Substitutions in a minibinder against a universal stress protein

The starting design is a 72-residue minibinder that lays its first strand alongside a strand of its target, a universal stress protein from Polynucleobacter. The structures and binding effects described here are presumably sensible estimates, but all are computed and none is measured.

Target: MKILVPVDGSQNSLKALKYAINLAKGLTAKSSIVVINVHDDSSFNYINQFVTYEDIKNFLIENSQKEMKPAQKLLAKSDITHSFIIEIGNISETILSIADKEKVGLIVIGSKGRSELSDILLGSVAHRITHKAKQPVLVVK

Starting design: MIMVVLLRIGGRTFILAFDEDGNLLVEIEIPYNNVSMKGSRYEDGILSVKLYDADDNLIAEVKMPVKLKKKQ

Predicted complex (target, then binder):
């Protein structure tokens, strides 16, 4: 079974990944984890006329690897088959699209992202994914 | 160890590889969309990446020379 885990550098996303690793260890069949880091493209829409494609790509390369480094360390200690993907786009729409294209059997997400207030129960990305996903969604608090 | 990532941007797909310090070792555009990888192998200065479709069929294997820097 293929498990999709969005990571944004927050502790909540790492808790979700830790849970997905433990879940995959308990499965009897070929399980794999796809880690995806999505950069919101809304900020680039404003400045797109002032920056090149190569500038955007280099920004993604530098920032996404930093955000995914803790996830890479966790997965490197595991025996779980895994891969990493960087995307740019609307965060929830991109996660949903990749889940369909990769034929994942489960989406595991943190309840909140990097920018959400600690007093809310469910962040905006997690809320949209739980409402719109065709696959089972596991929200890790 | 080497972190290998697929970057998808503007309808194009790239294989990226980073060393432990976050330095970019490889950036290669590939002519495949909707592919995944299941880890990588580094042997004798060669980084090897196998690419799969959504049904886990092997599409291609990409071999790239990579020189790792010495750690202090």
């Amino acid at each position: 079974m293929k498990i999709l885990v969005p990571v944004d550098g927050s502790q909540n996303s790492l808790k979700a990944l830790k849970y997905a690793i433990n879940l995959a260890k308990g499965l009897t069949a070929k399980s794999s984890i796809v880690v995806i880091n999505v950069h919101d493209d809304s900020s680039f829409n404003y400045i797109n006329q002032f920056v090149t494609y190569e500038d955007i790509k280099n920004f993604l390369i530098e920032n996404s690897q930093k955000e995914m480094k803790p996830a890479q360390k966790l997965l490197a200690k595991s025996d779980i088959t895994h891969s990493f993907i960087i995307e740019i786009g609307n965060i929830s729409e991109t996660i949903l699209s990749i889940a369909d294209k990769e034929k994942v059997g489960l989406i595991v997400i943190g309840s909140k992202g990097r920018s959400e207030l600690s007093d809310i129960l469910l962040g905006s990305v997690a809320h949209r994914i739980t409402h719109k996903a065709k696959q089972p969604v596991l929200v890790v608090k | 160890m080497i972190m290998v990532v697929l970057l998808r941007i503007g309808g194009r797909t790239f294989i990226l590889a980073f060393d432990e310090d976050g330095n970019l070792l490889v950036e290669i555009e590939i002519p495949y969309n909707n592919v995944s990888m299941k880890g990588s192998r580094y042997e004798d200065g060669i980084l090897s990446v196998k690419l799969y479709d959504a049904d886990d069929n092997l599409i291609a294997e990409v071999k790239m020379p990579v020189k790792l820097k010495k750690k202090q």

The binder's L6 and R8 pair with the backbone of target F84 and I86. Its second strand leans on the target helix bearing K57 and I61, its fourth runs past target T81 to S83, and a loop reaches target K103. Each variant makes one substitution in the running best, initially this design, and is compared with it.

R8→M, in the binder's first strand, comes out behind in the prediction. Methionine keeps the backbone bond to target I86 and the contact with I85 and E87, but cannot form arginine's salt bridges to E87 and E102. The missing charge is the likely cost.

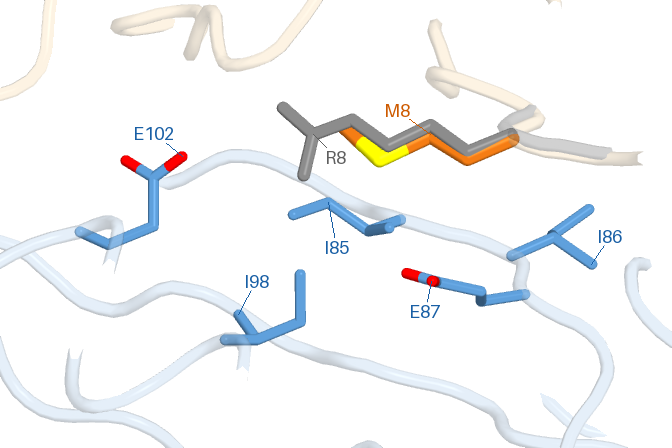
R8→M beside target I85, I86, E87, I98 and E102, with the old side chain gray, the new one orange and target residues blue. Dashes in these pictures mark polar contacts in a single prediction; a bond that most other predictions lack is treated as absent in the text.

M1→L, at the binder's N-terminus, leaves the prediction about level. Methionine touches target A76, whereas leucine finds no lasting partner, so that contact seems to matter little. M1 stays.

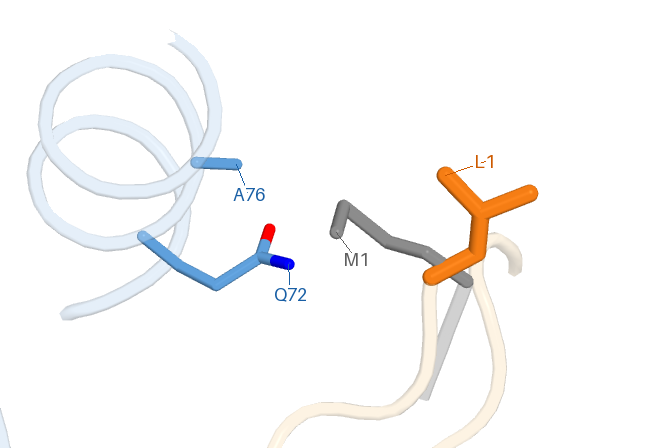
M1→L near target Q72 and A76.

R8→F is roughly a tie in the prediction. The salt bridges disappear here too, but the ring keeps arginine's other contacts and also reaches target I98. That added nonpolar contact, which methionine lacks, may offset the lost charge. R8 stays.

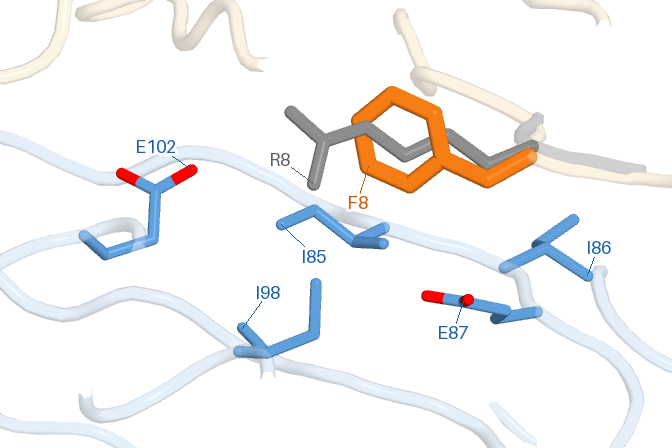
R8→F with target I85, I86, E87, I98 and E102.

L6→I, in the first strand, makes no real predicted difference and is not kept. Both residues bond to target F84 and I86 through the backbone, which the swap preserves. New contacts from binder I9 to target L60 and binder D56 to target K2 bring no net benefit.

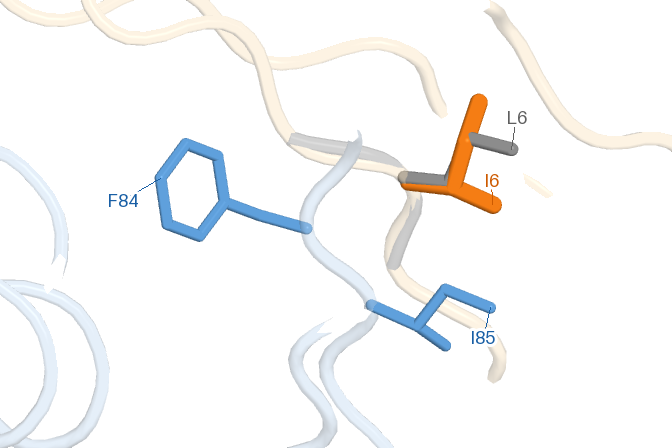
L6→I next to target F84 and I85.

V5→A, one position earlier, comes out ahead in the prediction and becomes the running best. Valine touches target M68, F84, I85 and I86, while alanine touches only F84 and I86, and binder R8 loses touch with I85. Reduced contact does not explain a gain, though a smaller side chain may let the strands settle together more comfortably.

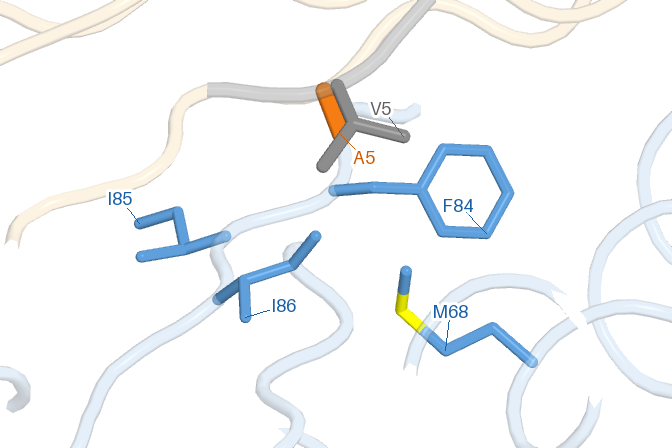
V5→A among target M68, F84, I85 and I86.

L7→I, also in the first strand, brings a large predicted loss. Leucine spans from I86 on the target's strand to K57, L60 and I61 on its helix. Isoleucine retains only I86, and a new contact between binder E27 and target K57 does not compensate. The side chains are equal in size, so branching next to the backbone probably gives the wrong shape to reach the helix.

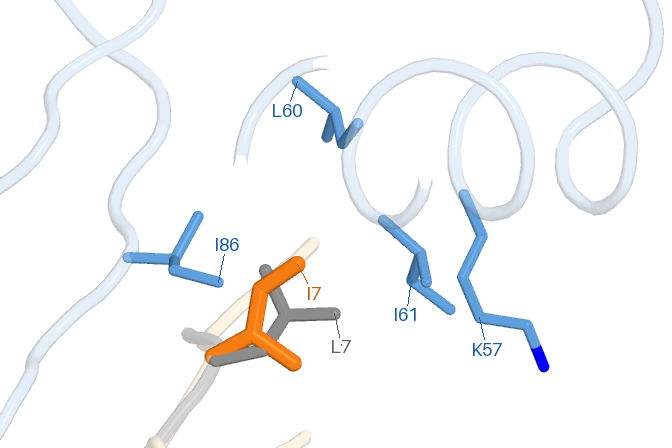
L7→I with target K57, L60, I61 and I86.

R8→Q falls behind in the prediction. Glutamine preserves the backbone bond to target I86 and still lies against E87, but loses the salt bridge to it. Like methionine, it gives up the charge without gaining a contact in return.

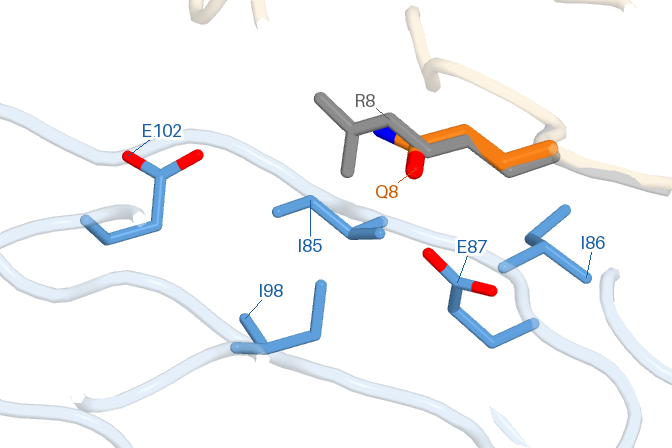
R8→Q with target I85, I86, E87, I98 and E102.

M37→L, in the fourth strand, scarcely moves the prediction and is set aside. Either residue rests against target S83 and hydrogen bonds to it through the backbone. Binder K38 gains contact with target T81, to no evident effect.

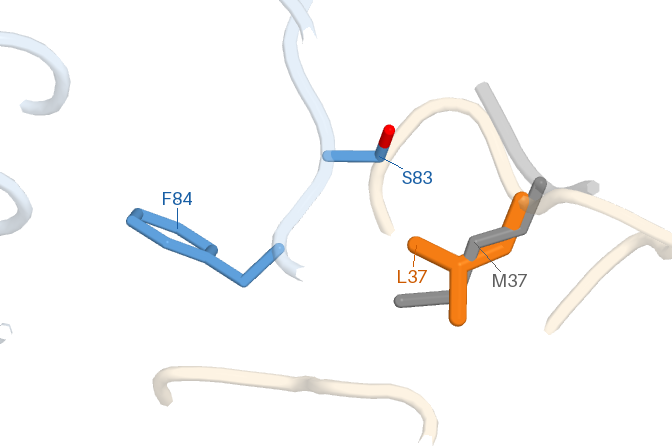
M37→L beside target S83 and F84.

L7→H comes out far behind in the prediction. The variant has no reliable modelled placement, so its contacts cannot be read. A flat, polar ring is presumably a poor replacement for leucine among target L60, I61 and I86.

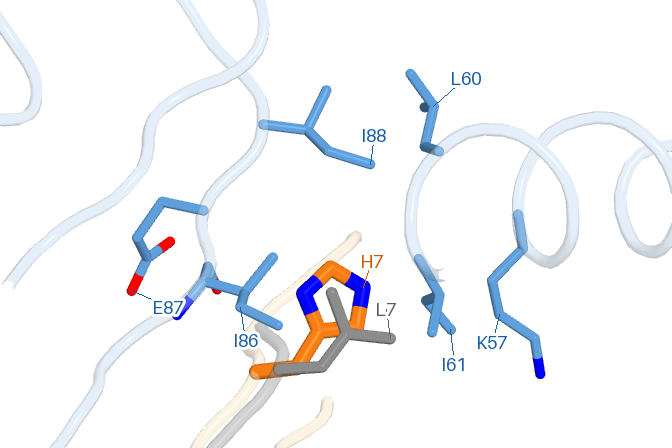
L7→H with target K57, L60, I61, I86, E87 and I88.

I9→Y, at the end of the first strand, is neutral in the prediction. Tyrosine keeps the backbone bond to target Y53 and the contacts with Y53, K57, L60 and I88, and adds I56. There appears to be room for a ring but no reward for it, and I9 remains.

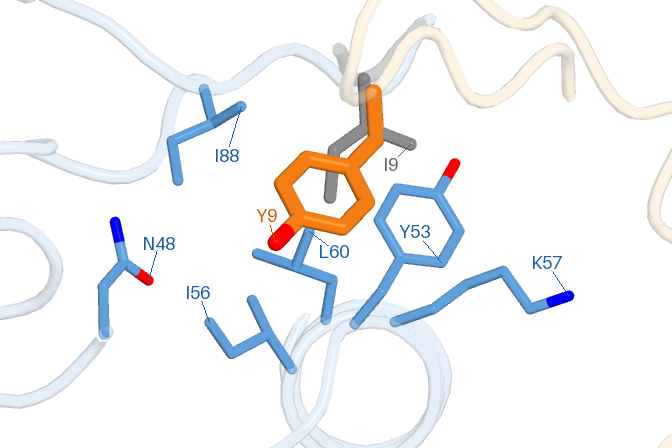
I9→Y among target N48, Y53, I56, K57, L60 and I88.

K38→A, in the fourth strand, gives a predicted gain and joins A5 in the running best. Lysine only grazes target T81 and H82. With alanine, the backbone bond to target S83 moves from binder M37 to A38, and binder G39 loses its bond to H82. Binder S36 now hydrogen bonds to target K2 and E102, and R8 touches I85 again. Removing the long side chain seems to let this strand shift into a better position.

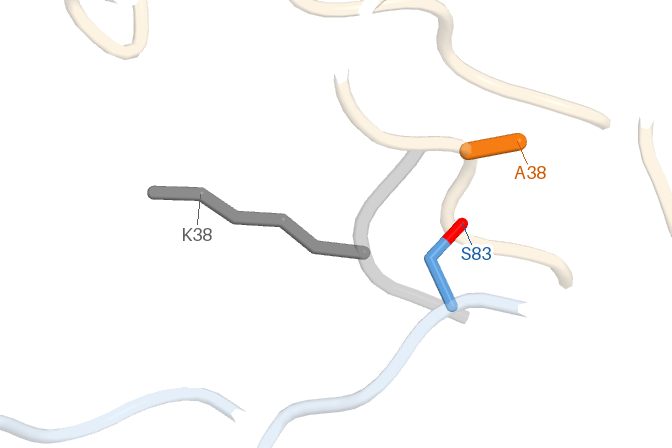
K38→A near target S83, with the old binder laid onto the new pose.

L6→P produces a large predicted loss and leaves no trustworthy model of the complex. Proline lacks an amide hydrogen and restricts the backbone, so it probably breaks the pairing with target F84 and I86 that leucine and isoleucine both support.

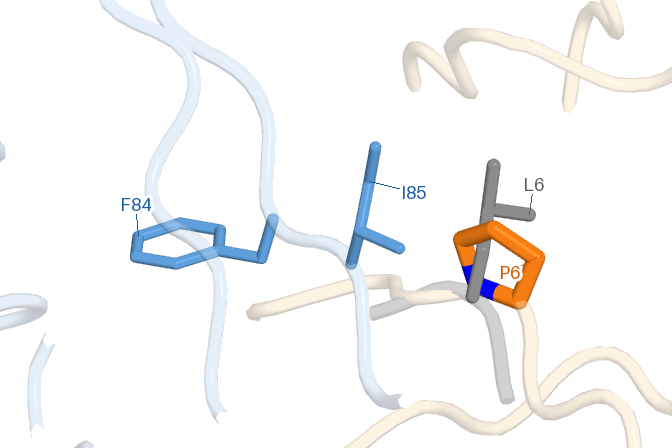
L6→P next to target F84 and I85.

G39→T, in the fourth strand, comes out ahead in the prediction and is carried forward with A5 and A38. Glycine by now has no stable target contact, and threonine merely brushes T81 and H82, which hardly accounts for the gain. Threonine favors strand conformations and may steady this segment.

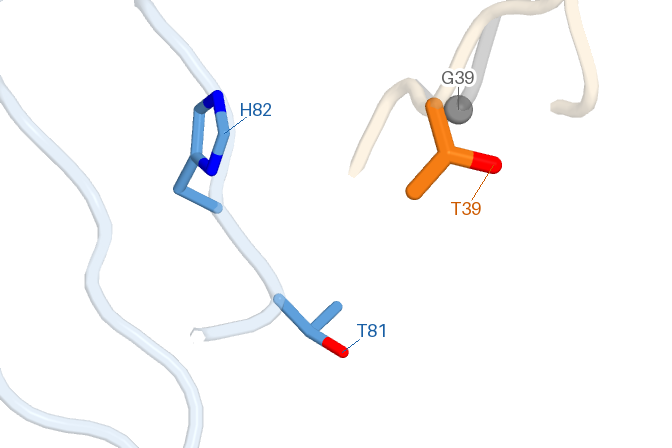
G39→T near target T81 and H82.

A54→W, in a binder loop, is a predicted loss. Alanine sits against target E102 and K103, whereas tryptophan meets K101 and E102. Binder D55 also loses touch with K103, and M37 with target K2. The bulky ring may push this part of the binder out of place.

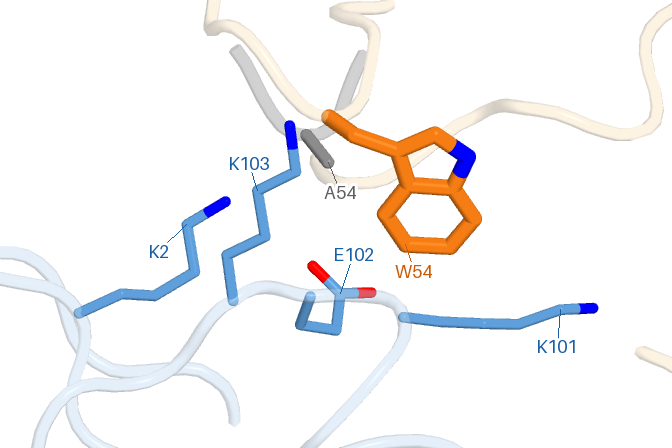
A54→W with target K2, K101, E102 and K103.

L7→T comes out behind in the prediction. Threonine touches target I86 and hydrogen bonds to its backbone, but lets go of K57 and I61. Binder R8 loses its backbone bond to I86 and its contact with I85 and E87, and ends up near the like-charged target K101. Binder M3 gains target Q65. As with isoleucine, a side chain branched at its base seems unable to reach the helix.

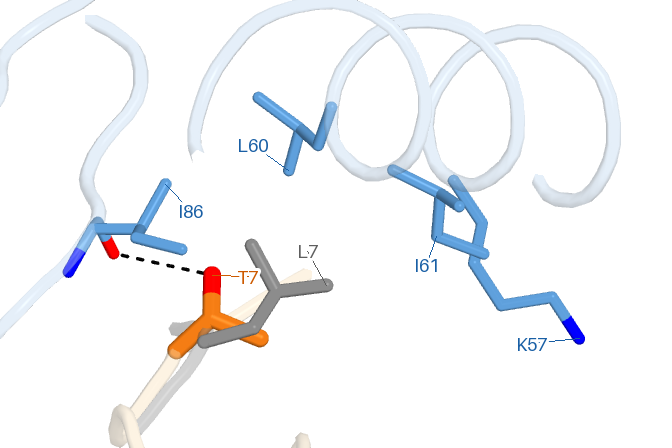
L7→T with target K57, L60, I61 and I86.

L16→V, in the second strand, leaves the predicted standing essentially unchanged. The shorter valine still reaches target I61, which may be all this position needs, and binder M3 picks up target Q65. L16 is retained.

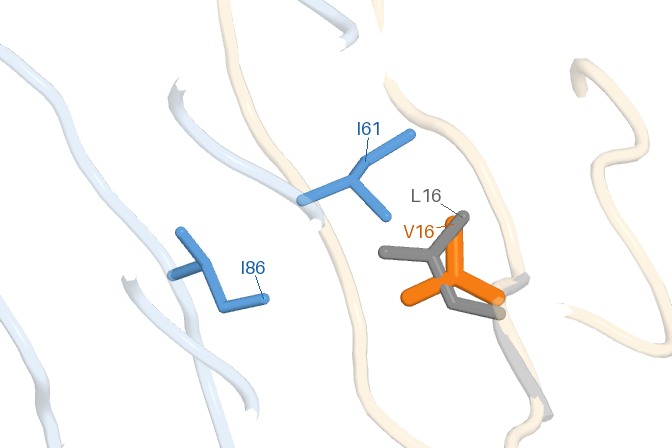
L16→V near target I61 and I86.

A54→E finishes about even in the prediction and is not adopted. Glutamate keeps alanine's contacts with target E102 and K103, although binder D55 no longer rests against K103. Its flexible side chain may fit where tryptophan's ring does not, but it forms no salt bridge.

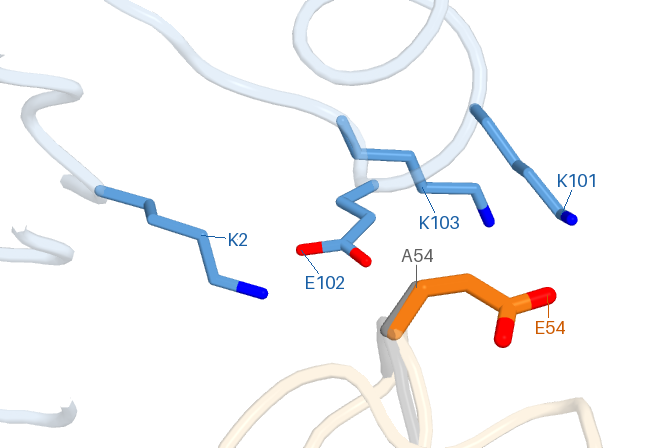
A54→E with target K2, K101, E102 and K103.

L6→V brings neither a predicted gain nor a loss, so L6 stays. The backbone bonds to target F84 and I86 persist, while binder M3 trades target M68 for Q65. Again, this position seems to depend mainly on its backbone.

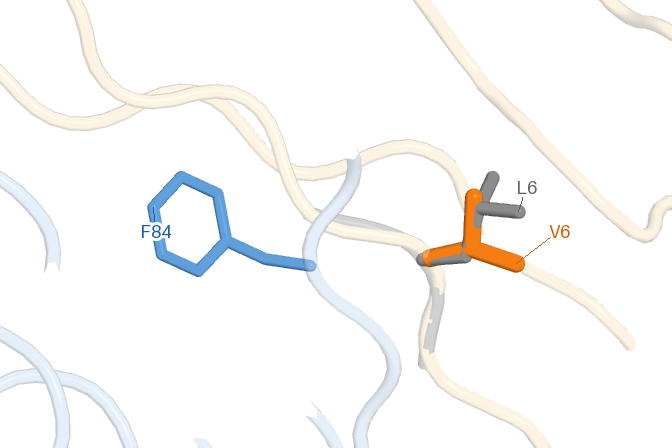
L6→V next to target F84.

The best design overall carries V5→A, K38→A and G39→T. It comes out far ahead of the start in the prediction, with a confidently modelled interface.

Final design: MIMVALLRIGGRTFILAFDEDGNLLVEIEIPYNNVSMATSRYEDGILSVKLYDADDNLIAEVKMPVKLKKKQ

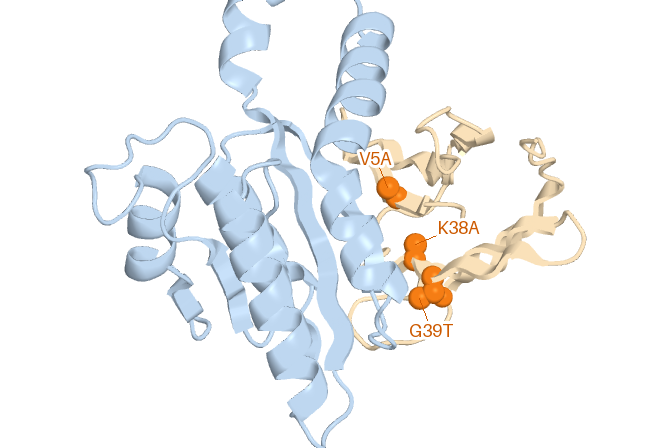
The final complex, with the target pale blue, the binder pale orange and the side chains that differ from the start as orange spheres.

For this target, the predictions favor a binder strand paired with F84 and I86, with side chains reaching across to the neighboring helix. Binder position 6 needs a backbone that can pair, so leucine, isoleucine and valine all serve and proline should be avoided. Position 7 wants leucine to bridge target I86 with K57 and I61, and isoleucine, threonine and histidine are all disfavored. Position 8 suits arginine facing target E87 and E102, or phenylalanine reaching I98, over methionine or glutamine.

Around that core, the predictions prefer alanine at binder positions 5 and 38 and threonine over glycine at 39. Positions 1, 9, 16 and 37 tolerate the replacements tried, while 54 accepts alanine or glutamate and disfavors tryptophan. Extra contact alone brings no dependable predicted benefit, and a smaller side chain can be the better fit.